Scientist: The site on this DUF4365 domain-containing protein from Nostocales mixes nonpolar helical surface with charged side chains and exposed backbone. How does a minibinder cover the greasy parts without stranding polar groups away from water?

The target sequence: MQIEQPWYISLRAEALATVFLTERDDLIVLPQQKDKGLDLLVTITKNGNPSGRLFGVEVKATASSSELTQDNENYNLRKNGFNSTNFFRDLPFPVCLFFFTLDNDQGYYKWILEPIVKSQNNIGLHLNESDELKKITDKEIANIISLVNSWYDNKSNLRQA

The starting binder, 80 residues long: MKKFTEEELEQMLEEMEENGDEFYDELMSQIEDLEKKKSKKVKNAIKFMREILKQAKKEKDKKIRKLYYFFVLELLKIVQ

Predicted starting complex, target first:
């Protein structure tokens, strides 16, 4: 893993991610220490109480929005220091990437370890290698949480076998 | 709030090291002012900032403590 990104870019990006996530009342954000390989853990609460449900958030940023390309705002994550697929593959929970362009403080996201919920007996976590990013909005954060919750709901159905 | 160059940020960190107690008080004052506005949107960010400052006060490593203070400063700049 390369750690060439300046400390202030990383720090502001984590702060932006924290603000976006704490705008909701159903999330608890837990920053991780630098040597843990994941920037944030986010727990989903139920009626104000912690649940056993969580997802990870890796945070990256760039100084300028002009580095985004194509209509879906692709960004070459490997060229810009993101190389952690083996580490994330082994995590037992979903993981998002939050990506920020700091000249306009715009947030974008993609799945790194994507929760897959299809039909009975087809539930998993799939490594997403696409460079396509979506803008972070209140609706997209709700979609992330909904998919994580659906994944956890159907995970207990598998255990009944 | 303004975006800073790497040199400006390093200078701010050095100033925080020499004036840490005053910087803590300033951050607490800004959090208290923000809390008086009672915005629901920033309610949880305020709780988060207070917890980070609590951890910073306990932190013995000066470099890590300064990073905590700077993190709270960034949060305040975003939510104001």

Colleague: We can compare candidates, each made by replacements in the working design, the best so far. All structures and outcomes here are computed predictions, untested by experiment.

Scientist: What does L75Y do, in the binder's fourth helix?

Colleague: It is expected to reduce affinity sharply. L75 lies against target A15 and T18, whereas the tyrosine candidate has no reliable bound arrangement. A bulky ring probably cannot fit against those small residues.

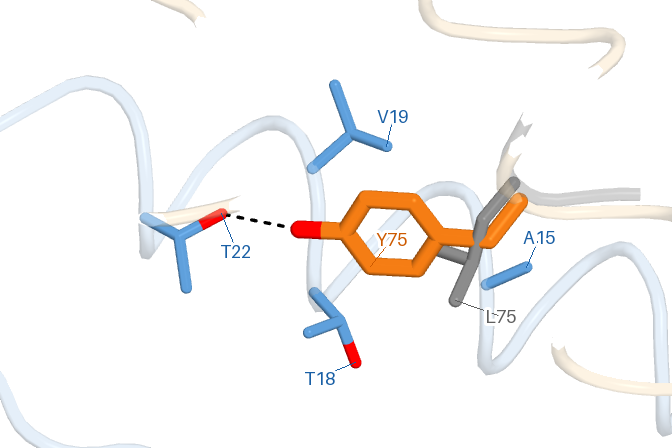
L75Y near target A15, T18, V19 and T22, with the old side chain gray, the new one orange and target residues blue. Throughout, dashed lines are the polar contacts of just the one model drawn; the text follows the consensus of the predictions, so the two can differ.

Scientist: What about F4H, L9A and L75K together?

Colleague: The predicted effect is strongly negative, again without a trustworthy placement. F4, in the binder's opening loop, grazes target Y8, and L9, in helix 1, covers target W7 and Y8. Shrinking that leucine or putting a charge beside target A15 could each be costly.

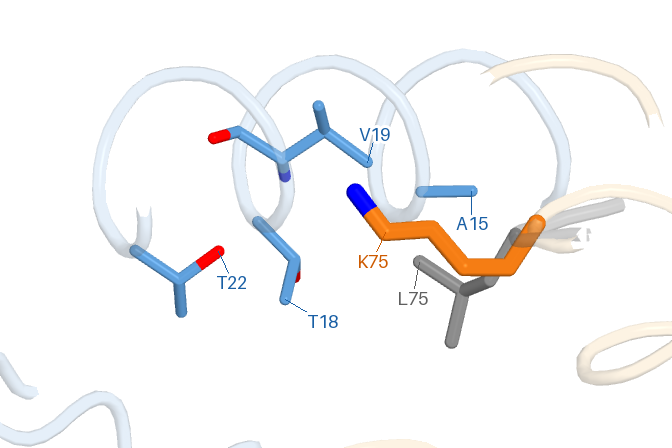
L75K, laid onto the earlier design's pose, with target A15, T18, V19 and T22.

Scientist: And V79L, near the end of helix 4?

Colleague: Computed binding goes up. Both side chains touch target V19, but leucine reaches farther and suits a helix better, which may explain the gain. Elsewhere, binder E74 settles against target R12, while binder K41 loses its packing on target E23. V79L enters the working design.

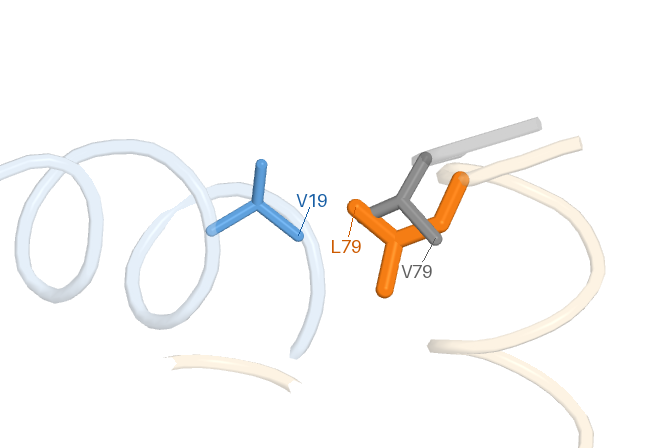
V79L beside target V19.

Scientist: How does L75V compare?

Colleague: It ranks about level. Valine keeps target A15 but lets go of T18. Binder E51 and Y68 pick up target P31 and K34, while binder N44 loses hydrogen bonds to target T22 and D25. A smaller nonpolar residue seems tolerated, but L75 stays for now.

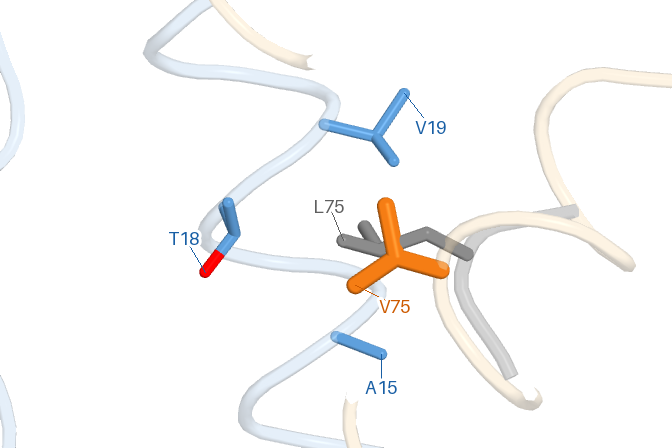
L75V with target A15, T18 and V19.

Scientist: Suppose we combine L9A, I64L and E74D.

Colleague: That is computed to be highly unfavorable. A9 still touches target W7 and Y8, and position 64 has no lasting contact either way. In helix 4, the shorter D74 keeps the salt bridge to target R12 but loses L11 and A15. Glutamate's length may matter alongside its charge, though E74D is not tested alone.

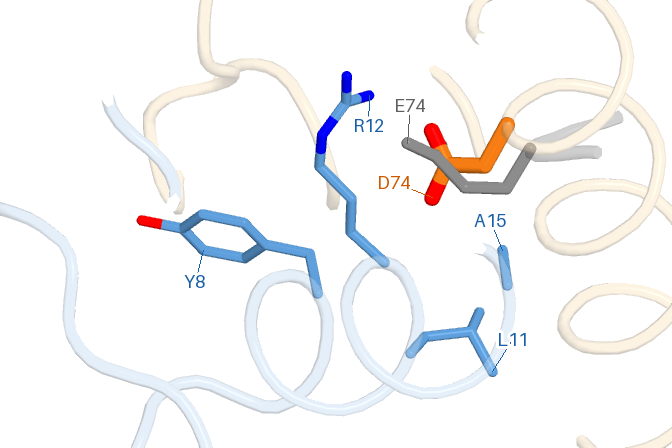
E74D with target Y8, L11, R12 and A15.

Scientist: What happens with A45S, F71K and E74Q?

Colleague: Computed binding falls steeply. S45, in helix 3, gains a hydrogen bond to target T22. K71 pairs with target E14 but gives up phenylalanine's packing on L11, E14, A15 and P31, and neutral Q74 loses the salt bridge to target R12. The new polar contacts apparently cannot repay those losses.

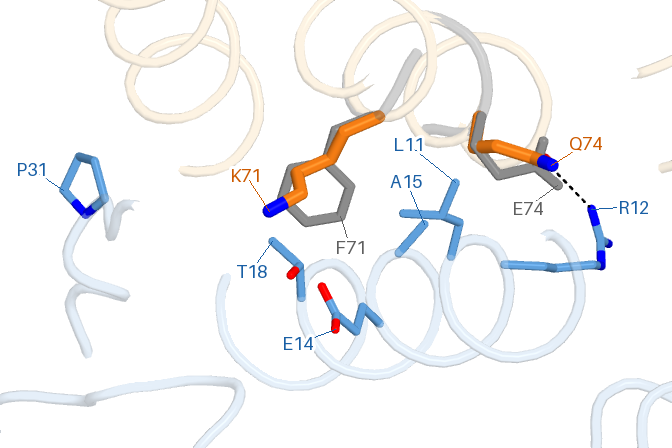
F71K and E74Q with target L11, R12, E14, A15, T18 and P31.

Scientist: And F71L by itself?

Colleague: This candidate ranks lower. Leucine holds target E14 and A15 but misses L11 and P31, and binder N44 loses its bonds to target T22 and D25. Although binder L67 now meets target L11, the ring's broader coverage seems useful in this setting.

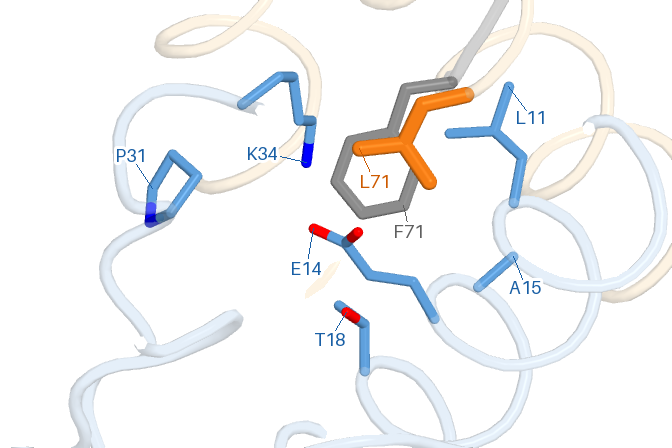
F71L with target L11, E14, A15, T18, P31 and K34.

Scientist: How do M1F, E74H and K77Y fare?

Colleague: Their predicted effect is negative. F1, at the binder's tip, rests on target R12 and D105, and Y77 removes a positive charge near that arginine without making a lasting contact. H74, however, gives up the R12 salt bridge, which plausibly outweighs both changes.

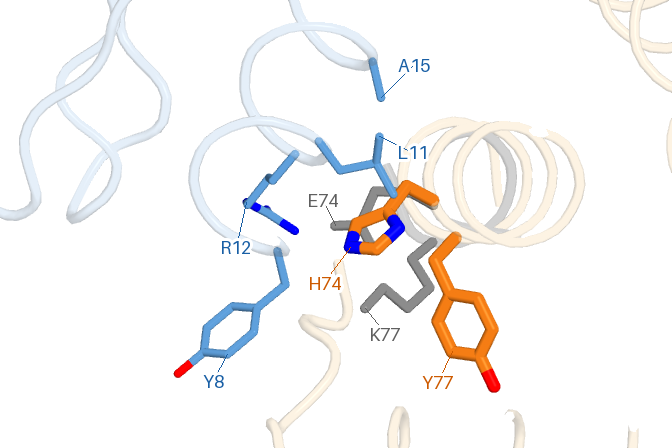
E74H and K77Y with target Y8, L11, R12 and A15.

Scientist: What of K47R, in helix 3?

Colleague: It is expected to reduce affinity. Lysine has no persistent partner, and arginine, with the same charge, only brushes target I28. The contacts don't explain the drop.

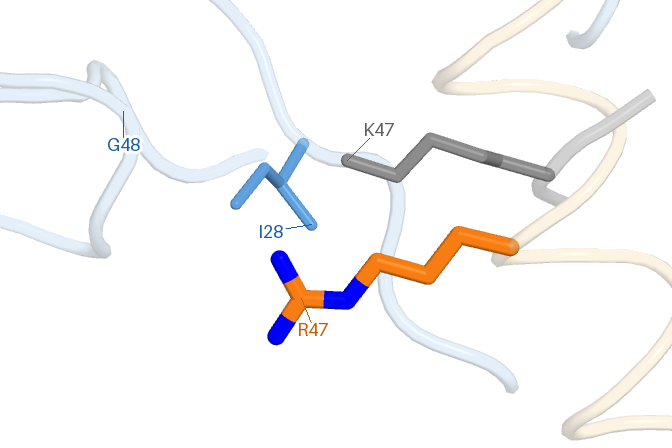
K47R with target I28 and G48.

Scientist: Now take L67A, F71L and L75V, all in helix 4.

Colleague: Together they are expected to enhance affinity, and all three are carried forward. A67 touches target L11, where L67 has no stable contact in the preceding working design. L71 keeps target E14 and A15, and V75 keeps A15. In helix 3, binder N44 trades its bonds to target T22 and D25 for one to the L27 backbone, while binder F48 and E51 reach target L40 and P31.

Separately, F71L ranks lower and L75V level, so context matters. Trimming all three may let the helix seat differently, but nothing isolates L67A.

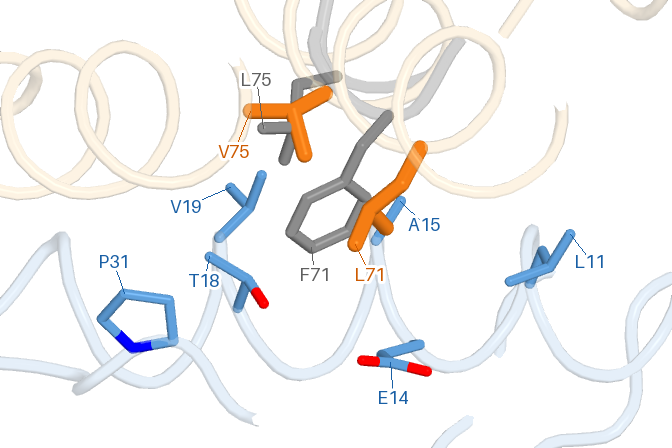
F71L and L75V with target L11, E14, A15, T18, V19 and P31.

Scientist: From there, what do K3E, A45T and L71V give?

Colleague: A large fall in computed binding. K3, in the opening loop, lies on target R12, hydrogen-bonds to the L102 backbone and forms a salt bridge with D105. Glutamate loses all this, perhaps repelled by D105. V71 exchanges target E14 and A15 for L11. T45 hydrogen-bonds to target T22, again without rescuing the candidate.

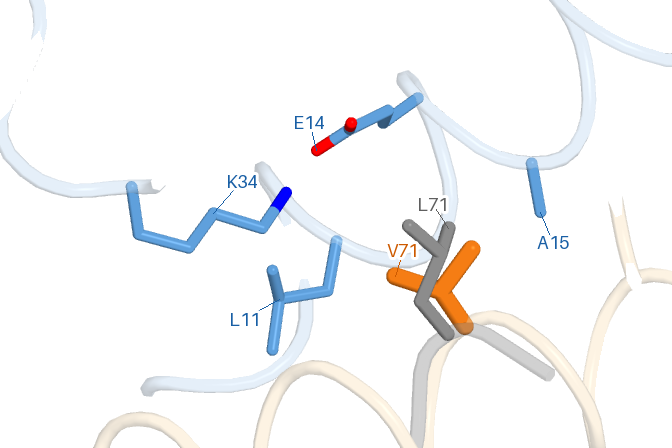
L71V with target L11, E14, A15 and K34.

Scientist: And E6L, L9V and N44D?

Colleague: They rank far lower. In helix 1, L6 adds target W7 to its Y8 contact, but V9 loses hold of both aromatics. D44 stays on target T22 yet loses the bond to the L27 backbone. Asparagine can donate a hydrogen bond and aspartate cannot, and a negative charge may sit poorly near target D25.

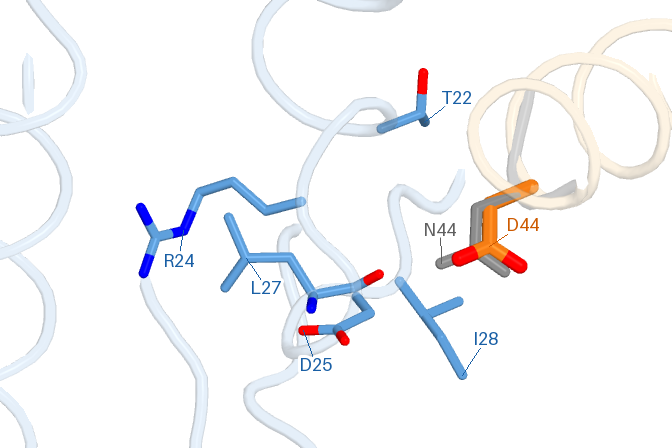
N44D with target T22, R24, D25, L27 and I28.

Scientist: What about K40E, F48I and Q55L, along helix 3?

Colleague: The combination is computed to be very unfavorable. F48 spreads across target T18, V29, P31 and L40, whereas isoleucine only skims that area. Neither E40 nor L55 finds a lasting partner, and binder N44 switches from target L27 back to T22 and D25. Losing the ring without a firm substitute contact is a possible cause.

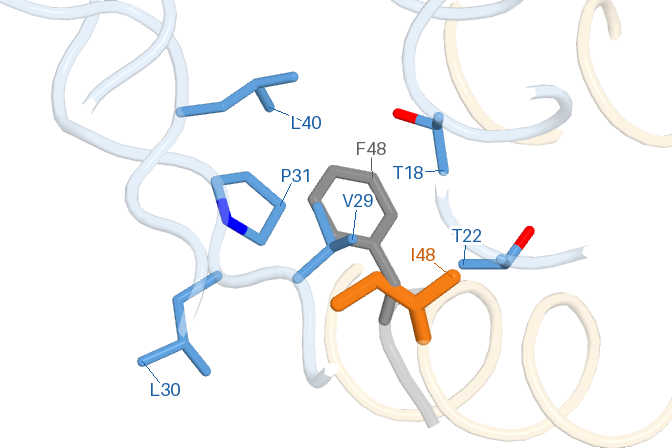
F48I with target T18, T22, V29, L30, P31 and L40.

Scientist: How about F48Q, Q55N and F70L?

Colleague: The predicted effect is strongly positive, and this becomes the working design. Q48 leaves the ring's patch for target T22 and I28, where a flexible polar side chain may suit the strand's edge. N55 loses glutamine's faint contacts with target P31 and Q33. In helix 4, L70 keeps target L11 but releases W7 and Y8. Meanwhile binder M1 settles on target L16, F20 and D105. The gain could come from this rearrangement, and no single replacement can be credited.

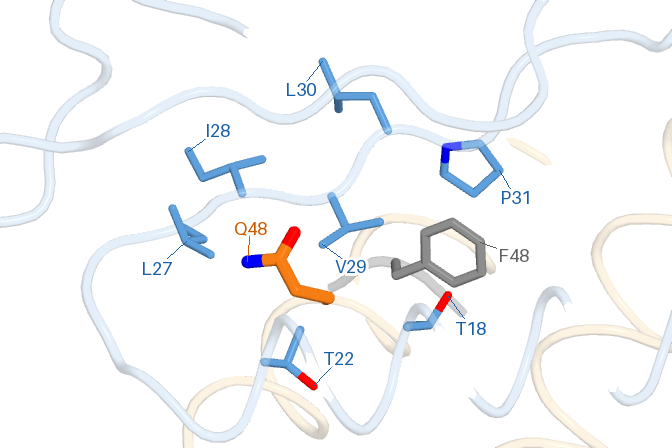
F48Q with target T18, T22, L27, I28, V29, L30 and P31.

Scientist: What follows from E10S, L71M and V75I?

Colleague: Computed binding goes down a long way. S10, like glutamate, hardly reaches target W7. M71 gains target L11 but loses P31, I75 keeps A15 and T18, and binder M1 slips off target F20. Longer side chains might disturb how helix 4 sits, but these modest contact changes leave so large a drop unexplained.

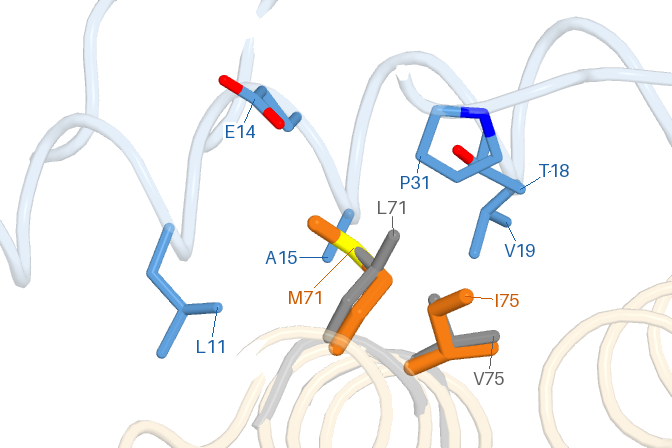
L71M and V75I with target L11, E14, A15, T18, V19 and P31.

Scientist: And E10Q, in helix 1?

Colleague: Predicted affinity is essentially unchanged. Glutamine lies more fully against target W7, and binder Q48 gains a hydrogen bond to the target's V29 backbone. Added contacts need not bring a benefit, and E10 stays.

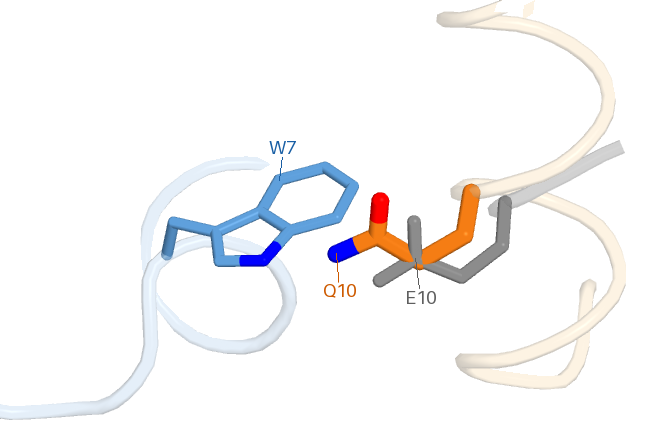
E10Q beside target W7.

Scientist: Which design comes out best overall?

Colleague: The one carrying F48Q, Q55N, L67A, F70L, F71L, L75V and V79L. It ranks far above the start, with a confidently modelled interface.

Its sequence: MKKFTEEELEQMLEEMEENGDEFYDELMSQIEDLEKKKSKKVKNAIKQMREILKNAKKEKDKKIRKAYYLLVLEVLKILQ

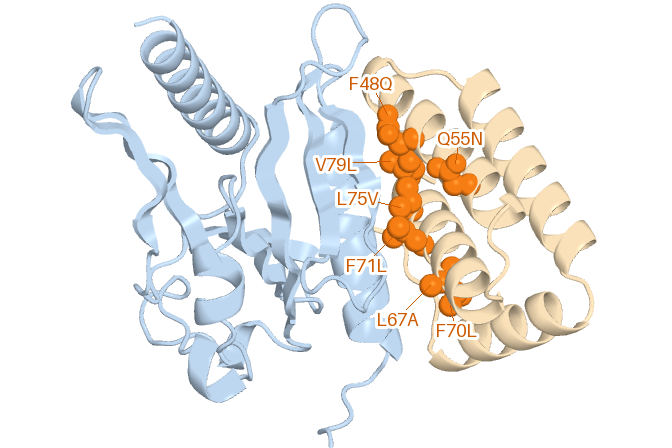
The final complex, with the target pale blue, the binder pale orange and side chains that differ from the start as orange spheres.

Scientist: So what does this target want from a binder?

Colleague: The predictions favor moderately sized nonpolar side chains along helix 4: binder L70, L71, V75, I78 and L79 cover the target helix from L11 to V19, with a small alanine at binder position 67. Binder L9 and L13 cover target W7, and M1 rests on target L16 and F20.

Around that core, they favor binder E74 paired with target R12, K3 paired with target D105, N44 bonding to the target's R24 and L27 backbone, and Q48 beside target T22 and I28.

They argue against tyrosine at binder position 75 and, less firmly because the replacements come in groups, against lysine at 71 or 75, shortening L9, replacing E74, or acids at 3 and 44. The smaller residues at 48, 67, 70, 71 and 75 are favored in particular combinations, so each should be judged with its neighbors.